Target, a DNA-entry nuclease from Paenibacillus dendritiformis (possibly just one domain of it): MEQPIEYDSTGMMKYHPDYHPKRGEAYTDEELCYLAKFYKFDGKESISLALDRPGSSVQKRYIQLAKSGLLEHYRKLDFYI

Starting antibody Fv, numbered sequentially along each chain: VH: EVQLVESGGGLVQPGGSLRLSCAASEFLSDKHFMSWVRQAPGKGLEWVSVIKHDGDTRYADSVKGRFTISRDSSKNTLYLQMNSLRAEDTAVYYCARLRSPGYFDYWGQGTLVTVSS VL: DIQMTQPPSPLFASVGDRVTITCRASQSVGSFLAWYQQKPGKAPKLLIYKASTLQSGVPSRFSGSGSETEFTLTISSLQPDDFATYYCQQGRSRHLTFGQGTKVEIK

The site combined the target's helical residues Glu30, Tyr34, Lys37, Phe38, Phe41 and Asp42, a stretch from Leu49 to Asp52, and the tail ending in Asp78, Phe79, Tyr80 and Ile81. Both antibody chains surrounded Ile81, while light-chain Lys50 hydrogen-bonded to the backbone of Leu49 and Ala50 and formed a salt bridge with Asp52. All structures and binding outcomes here were computed, not measured. Each round was compared with the reference, the best design up to that point.

Round 1 tried heavy-chain P101M, and predicted binding was stronger. The proline, in CDR-H3, had rested against the target's Tyr34, Phe38 and Tyr80, whereas methionine reached Leu49 and Ala50. A longer, flexible nonpolar side chain may suit that patch. New packing also appeared between heavy-chain Leu98 and Ile81, light-chain Lys50 and Ala50, and light-chain Arg92 and Glu30. This design became the reference.

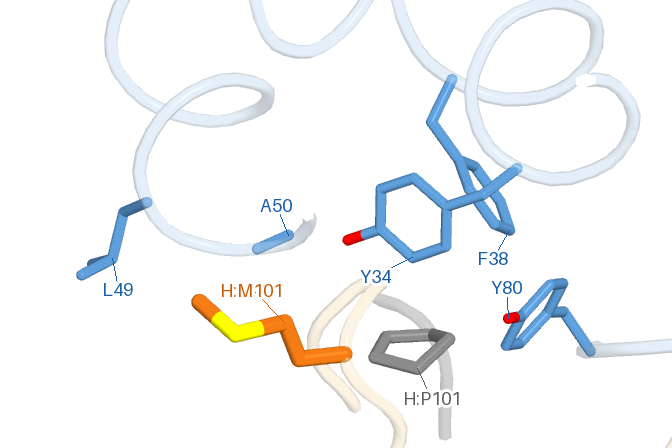
Heavy-chain P101M near Tyr34, Phe38, Leu49, Ala50 and Tyr80, with the old side chain gray, the new one orange and target residues blue. Throughout, dashed lines are the polar contacts of just the one model drawn; a bond that most other predictions lack is treated as absent in the text.

Round 2 combined heavy-chain K31I with light-chain F32R and R94Y, and predicted binding was much weaker. In CDR-L1, Arg32 hydrogen-bonded to the target's Tyr80 but lost the phenylalanine's packing on Tyr34. In CDR-L3, Tyr94 lay against Asp78 and Ile81, giving up a salt bridge to Asp78 and hydrogen bonds to the backbone of Lys76 and Leu77. Heavy-chain Ile31 lost a faint touch on Phe41. Although heavy-chain His32 gained contacts, heavy-chain Lys52 lost its hydrogen bond to Ile81, and no single swap could be blamed.

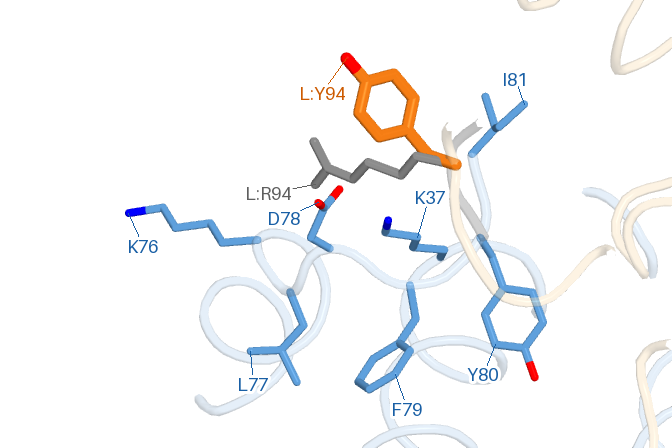
Light-chain R94Y beside the target's Lys37 and residues Lys76 through Ile81.

In round 3, heavy-chain L98I and R99Q with light-chain R94M were predicted to be beneficial. In CDR-H3, Ile98 kept the packing on the target's Ile81, and Gln99 brushed that residue where arginine had made no steady contact. Light-chain Met94 surrendered the salt bridge and hydrogen bonds but still packed on Asp78. It also removed a positive charge near the target's Lys37, which may have helped offset the loss. All three swaps were carried forward.

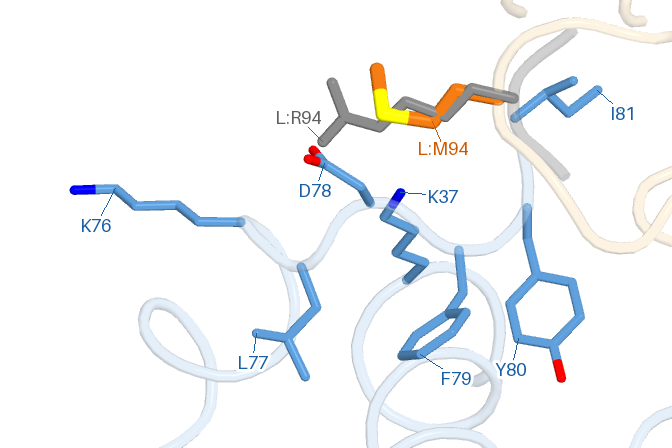
Light-chain R94M with the target's Lys37 and the tail from Lys76 to Ile81.

Round 4 introduced heavy-chain K52G and R58I plus light-chain F32N and L96R, and predicted binding fell sharply. The variant could not be placed reliably on the target, so only the old contacts offered clues. Heavy-chain Lys52 and light-chain Leu96 had both held Ile81, light-chain Phe32 had packed on Tyr34 and Tyr80, and heavy-chain Arg58 had sat near Lys37. Losing aromatic packing while putting a charge beside Ile81's nonpolar side chain was plausibly costly.

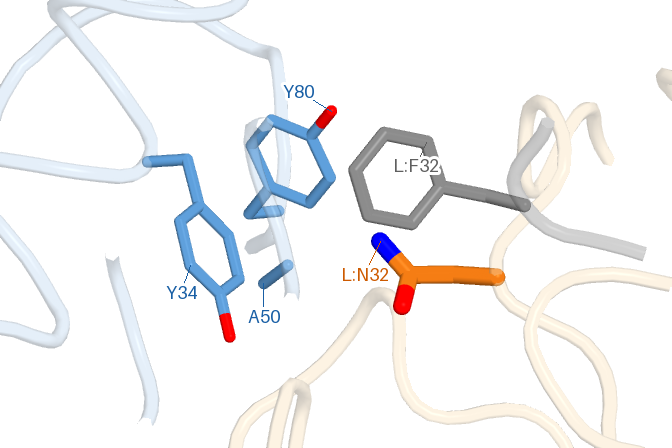
Light-chain F32N near the target's Tyr34, Ala50 and Tyr80.

Round 5, with heavy-chain F33W and R58K and light-chain L96Y, was predicted to be strongly deleterious. Again no dependable pose emerged. Heavy-chain Phe33 in CDR-H1 had packed on the target's Phe38 and Ile81, and light-chain Leu96 on Ile81, so enlarging both may have crowded the tail. Lys58 retained the charge that had been close to Lys37.

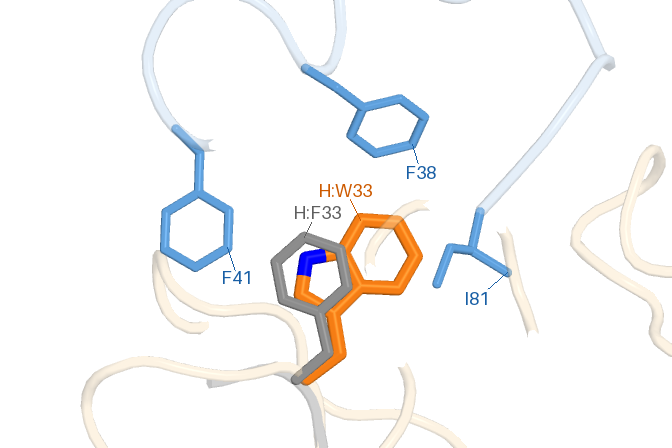
Heavy-chain F33W, overlaid on the reference pose, with the target's Phe38, Phe41 and Ile81.

Round 6 made the light-chain swaps F32P, G91L, R92N and M94I, leaving predicted binding far weaker and the pose uncertain. Arg92 had formed a salt bridge with the target's Glu30, packed on Phe79 and shared a backbone hydrogen bond with Tyr80. Asparagine lacks its reach and charge, and proline cannot supply Phe32's aromatic face. Gly91 had grazed Tyr80 and Met94 had rested on Asp78, so much of the tail's contact surface changed at once.

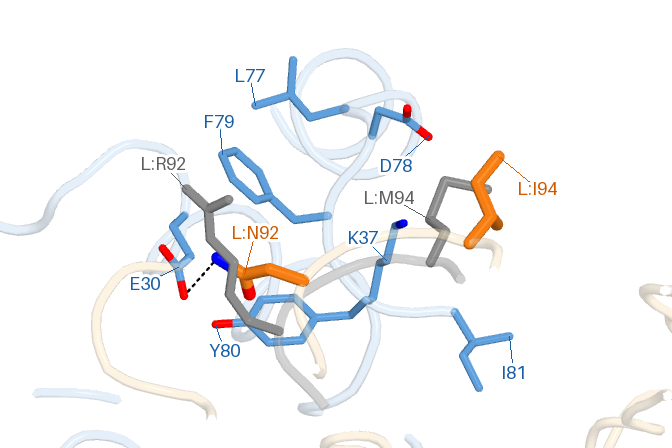
Light-chain M94I and R92N among the target's Glu30, Lys37 and Leu77 through Ile81.

For round 7, heavy-chain F33L and Q99M with light-chain S93Y gave much weaker predicted binding. Heavy-chain Leu33 kept the target's Ile81 but lost Phe38, and Met99 still only brushed Ile81. Light-chain Tyr93 packed on Phe79, replacing serine's slight contacts along the tail. Light-chain Met94 shifted from Asp78 to Ile81, heavy-chain Arg58 paired with Asp78, and heavy-chain Lys52 came near the like-charged Lys37. The tail seemed to sit differently, though these contacts did not clearly explain so large a drop.

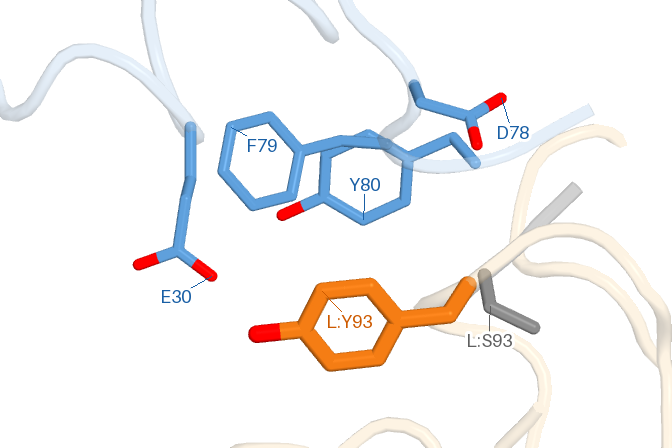
Light-chain S93Y beside the target's Glu30, Asp78, Phe79 and Tyr80.

Round 8 brought heavy-chain K52S and H53E together with light-chain S93G, and was predicted to be neutral. In CDR-H2, Ser52 lost lysine's packing and hydrogen bond with the target's Ile81. Nearby Arg58 perhaps compensated by packing on Ile81 and bonding to the backbone of Tyr80. Glu53 lay on Phe41 as histidine had, and light-chain Gly93 made only slight contact. The reference stayed unchanged.

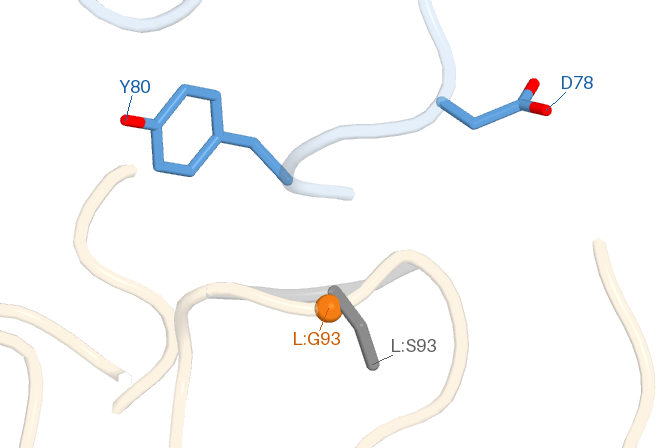
Light-chain S93G next to the target's Asp78 and Tyr80.

Round 9 tested light-chain F32Y, which weakened predicted binding. Both rings packed on the target's Tyr34 and Tyr80, so the contacts did not account for the difference. One possibility is that the added hydroxyl was partly buried without a good hydrogen-bond partner.

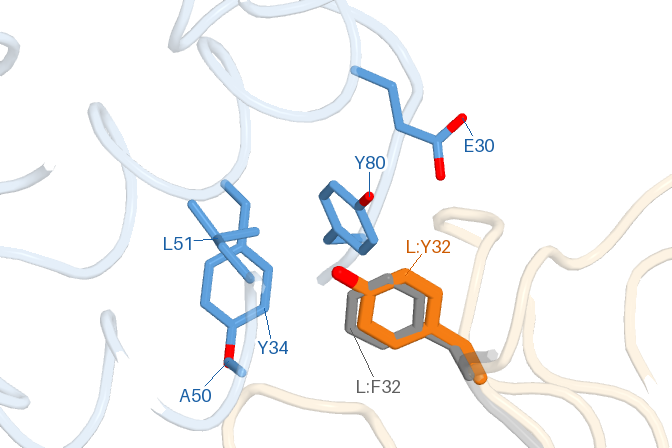
Light-chain F32Y with the target's Glu30, Tyr34, Ala50, Leu51 and Tyr80.

In round 10, heavy-chain K31V, R58D and S100I with light-chain S93Y were predicted to be highly deleterious. No reliable complex was obtained. Heavy-chain Ser100 had packed on the target's Phe38 and hydrogen-bonded to Asp42, a bond that an isoleucine side chain cannot make. Heavy-chain Lys31 and light-chain Ser93 had made only glancing contacts. Asp58 might have complemented the target's Lys37, but any benefit was invisible in this combination.

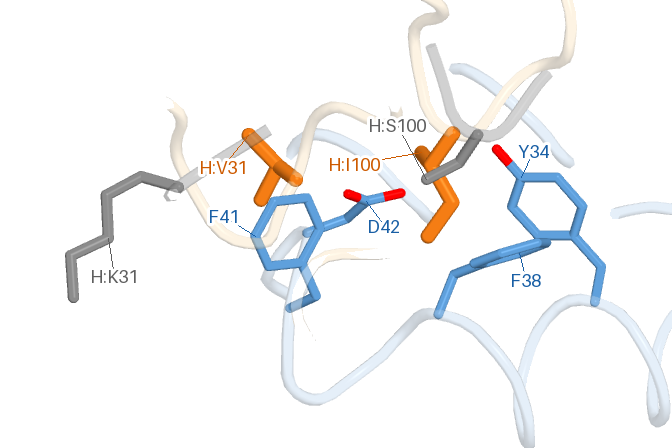
Heavy-chain S100I and K31V, overlaid on the reference pose, near the target's Tyr34, Phe38, Phe41 and Asp42.

Round 11 joined heavy-chain R58K and S100V to light-chain R92D, and predicted binding dropped steeply. The pose was unresolved, but valine removed the hydroxyl available to the target's Asp42, and aspartate put a negative charge where arginine had paired with Glu30. Either could have hurt, while Lys58 left the charge near Lys37 as it was.

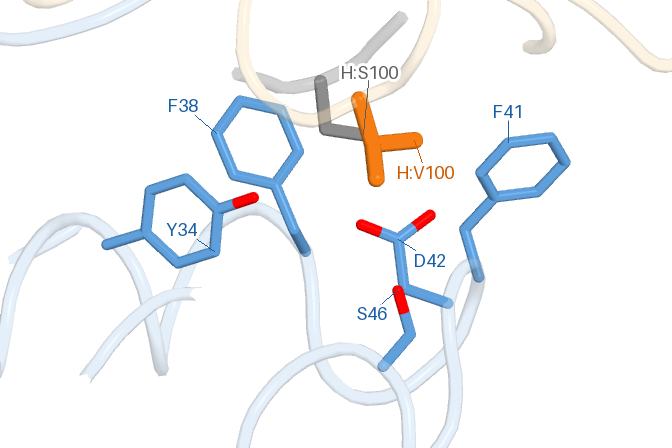
Heavy-chain S100V, overlaid on the reference pose, with the target's Tyr34, Phe38, Phe41, Asp42 and Ser46.

With heavy-chain F33H and V50L and light-chain R92K and H95T, round 12 produced stronger predicted binding. Heavy-chain His33 lost the target's Phe38 but kept Ile81, against which the larger Leu50 also packed. Light-chain Lys92 lost the Glu30 salt bridge, yet still packed on Glu30 and Phe79, kept the backbone bond to Tyr80 and added packing there. Neither residue at light-chain position 95 made steady contact. A closer fit around the tail could explain the gain, and these swaps entered the reference together.

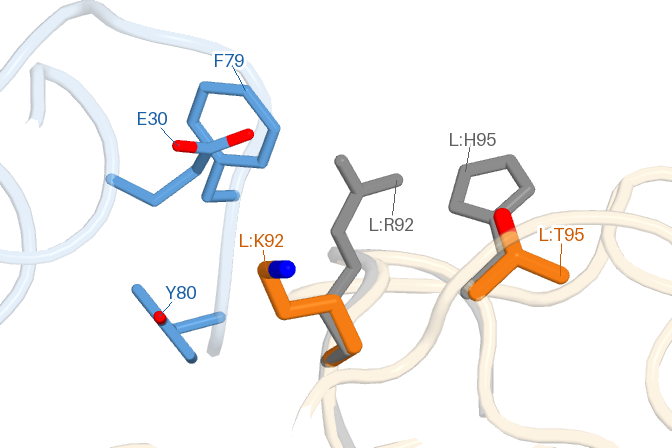
Light-chain R92K and H95T near the target's Glu30, Phe79 and Tyr80.

Round 13 tried heavy-chain K52R and S100H with light-chain F32E and K92R, and predicted binding was far weaker. Heavy-chain His100 kept the hydrogen bond to the target's Asp42 and added contacts with Tyr34 and Ile81. However, light-chain Glu32 traded aromatic packing for a negative charge near Glu30, and heavy-chain Arg52 approached the positive Lys37. Light-chain Arg92 packed only on Phe79, and light-chain Lys50 lost its bonds to the Leu49 and Ala50 backbone. Repulsion and lost contacts probably outweighed the additions.

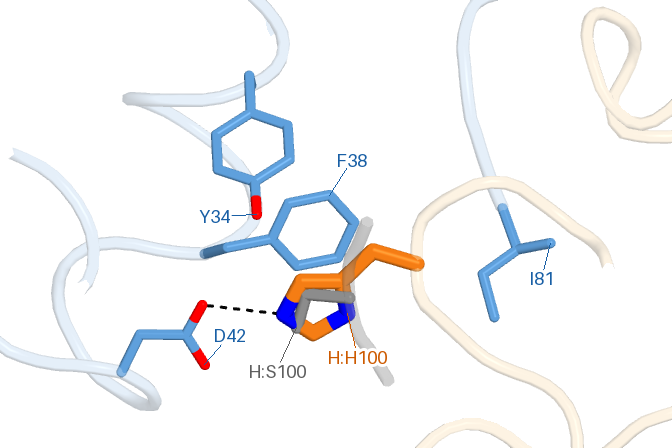
Heavy-chain S100H among the target's Tyr34, Phe38, Asp42 and Ile81.

In round 14, heavy-chain K31L and L50V with light-chain F32R and M94S greatly weakened predicted binding. The model found no convincing pose. The swaps shortened side chains that had packed on the target's Ile81 and Asp78 and replaced the ring against Tyr34 and Tyr80, which likely mattered more than Lys31's faint contact with Phe41.

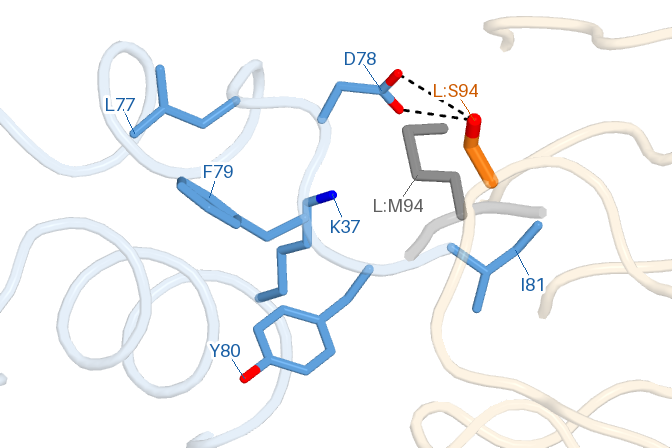
Light-chain M94S with the target's Lys37 and Leu77 through Ile81.

Round 15 combined heavy-chain H33D with light-chain F32R, K92Y and M94G, a set predicted to be severely deleterious. Without a trustworthy pose, the cause remained uncertain. Aspartate brought charge to a position that had packed on the target's Ile81, and glycine removed the side chain resting on Asp78. The light-chain residues that had packed on Tyr80, Phe32 and Lys92, were both replaced.

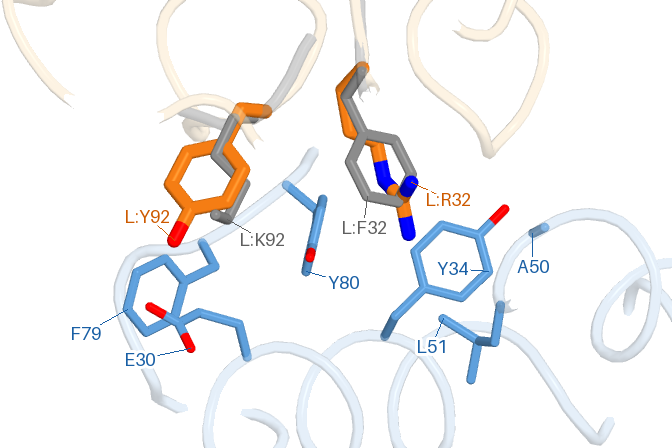
Light-chain K92Y and F32R, overlaid on the reference pose, with the target's Glu30, Tyr34, Ala50, Leu51, Phe79 and Tyr80.

The best design was that of round 12, with a confidently modelled interface and much stronger predicted binding than the start. It carried heavy-chain F33H, V50L, L98I, R99Q and P101M, and light-chain R92K, R94M and H95T.

Its sequence: VH: EVQLVESGGGLVQPGGSLRLSCAASEFLSDKHHMSWVRQAPGKGLEWVSLIKHDGDTRYADSVKGRFTISRDSSKNTLYLQMNSLRAEDTAVYYCARIQSMGYFDYWGQGTLVTVSS VL: DIQMTQPPSPLFASVGDRVTITCRASQSVGSFLAWYQQKPGKAPKLLIYKASTLQSGVPSRFSGSGSETEFTLTISSLQPDDFATYYCQQGKSMTLTFGQGTKVEIK

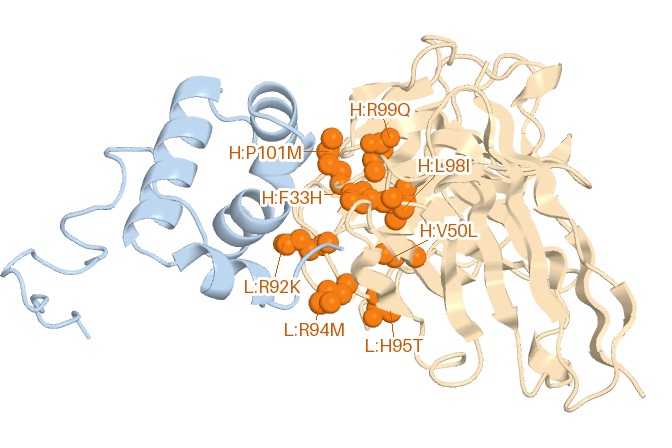
The whole final complex, with the target pale blue, the antibody pale orange and side chains that differ from the start as orange spheres.

For this target, the predictions favor enclosing Ile81 with uncharged side chains of moderate size: heavy-chain His33, Leu50 and Ile98, and light-chain Leu96. Single swaps support methionine over proline at heavy-chain 101, which ended up against Tyr34 and Ala50, and phenylalanine over tyrosine at light-chain 32, against Tyr34 and Tyr80. Evidence from combined swaps favors a long, positive side chain at light-chain 92 beside Glu30, Phe79 and Tyr80, methionine at light-chain 94 on Asp78, and a small hydrogen-bond donor at heavy-chain 100 for Asp42. Light-chain Lys50 was never varied, but complemented Asp52 and the neighboring backbone. The predictions argue against replacing light-chain Phe32 and, more tentatively, against bulky rings or charged groups pressed on Ile81's side chain, negative charge near Glu30, and extra positive charge near Lys37.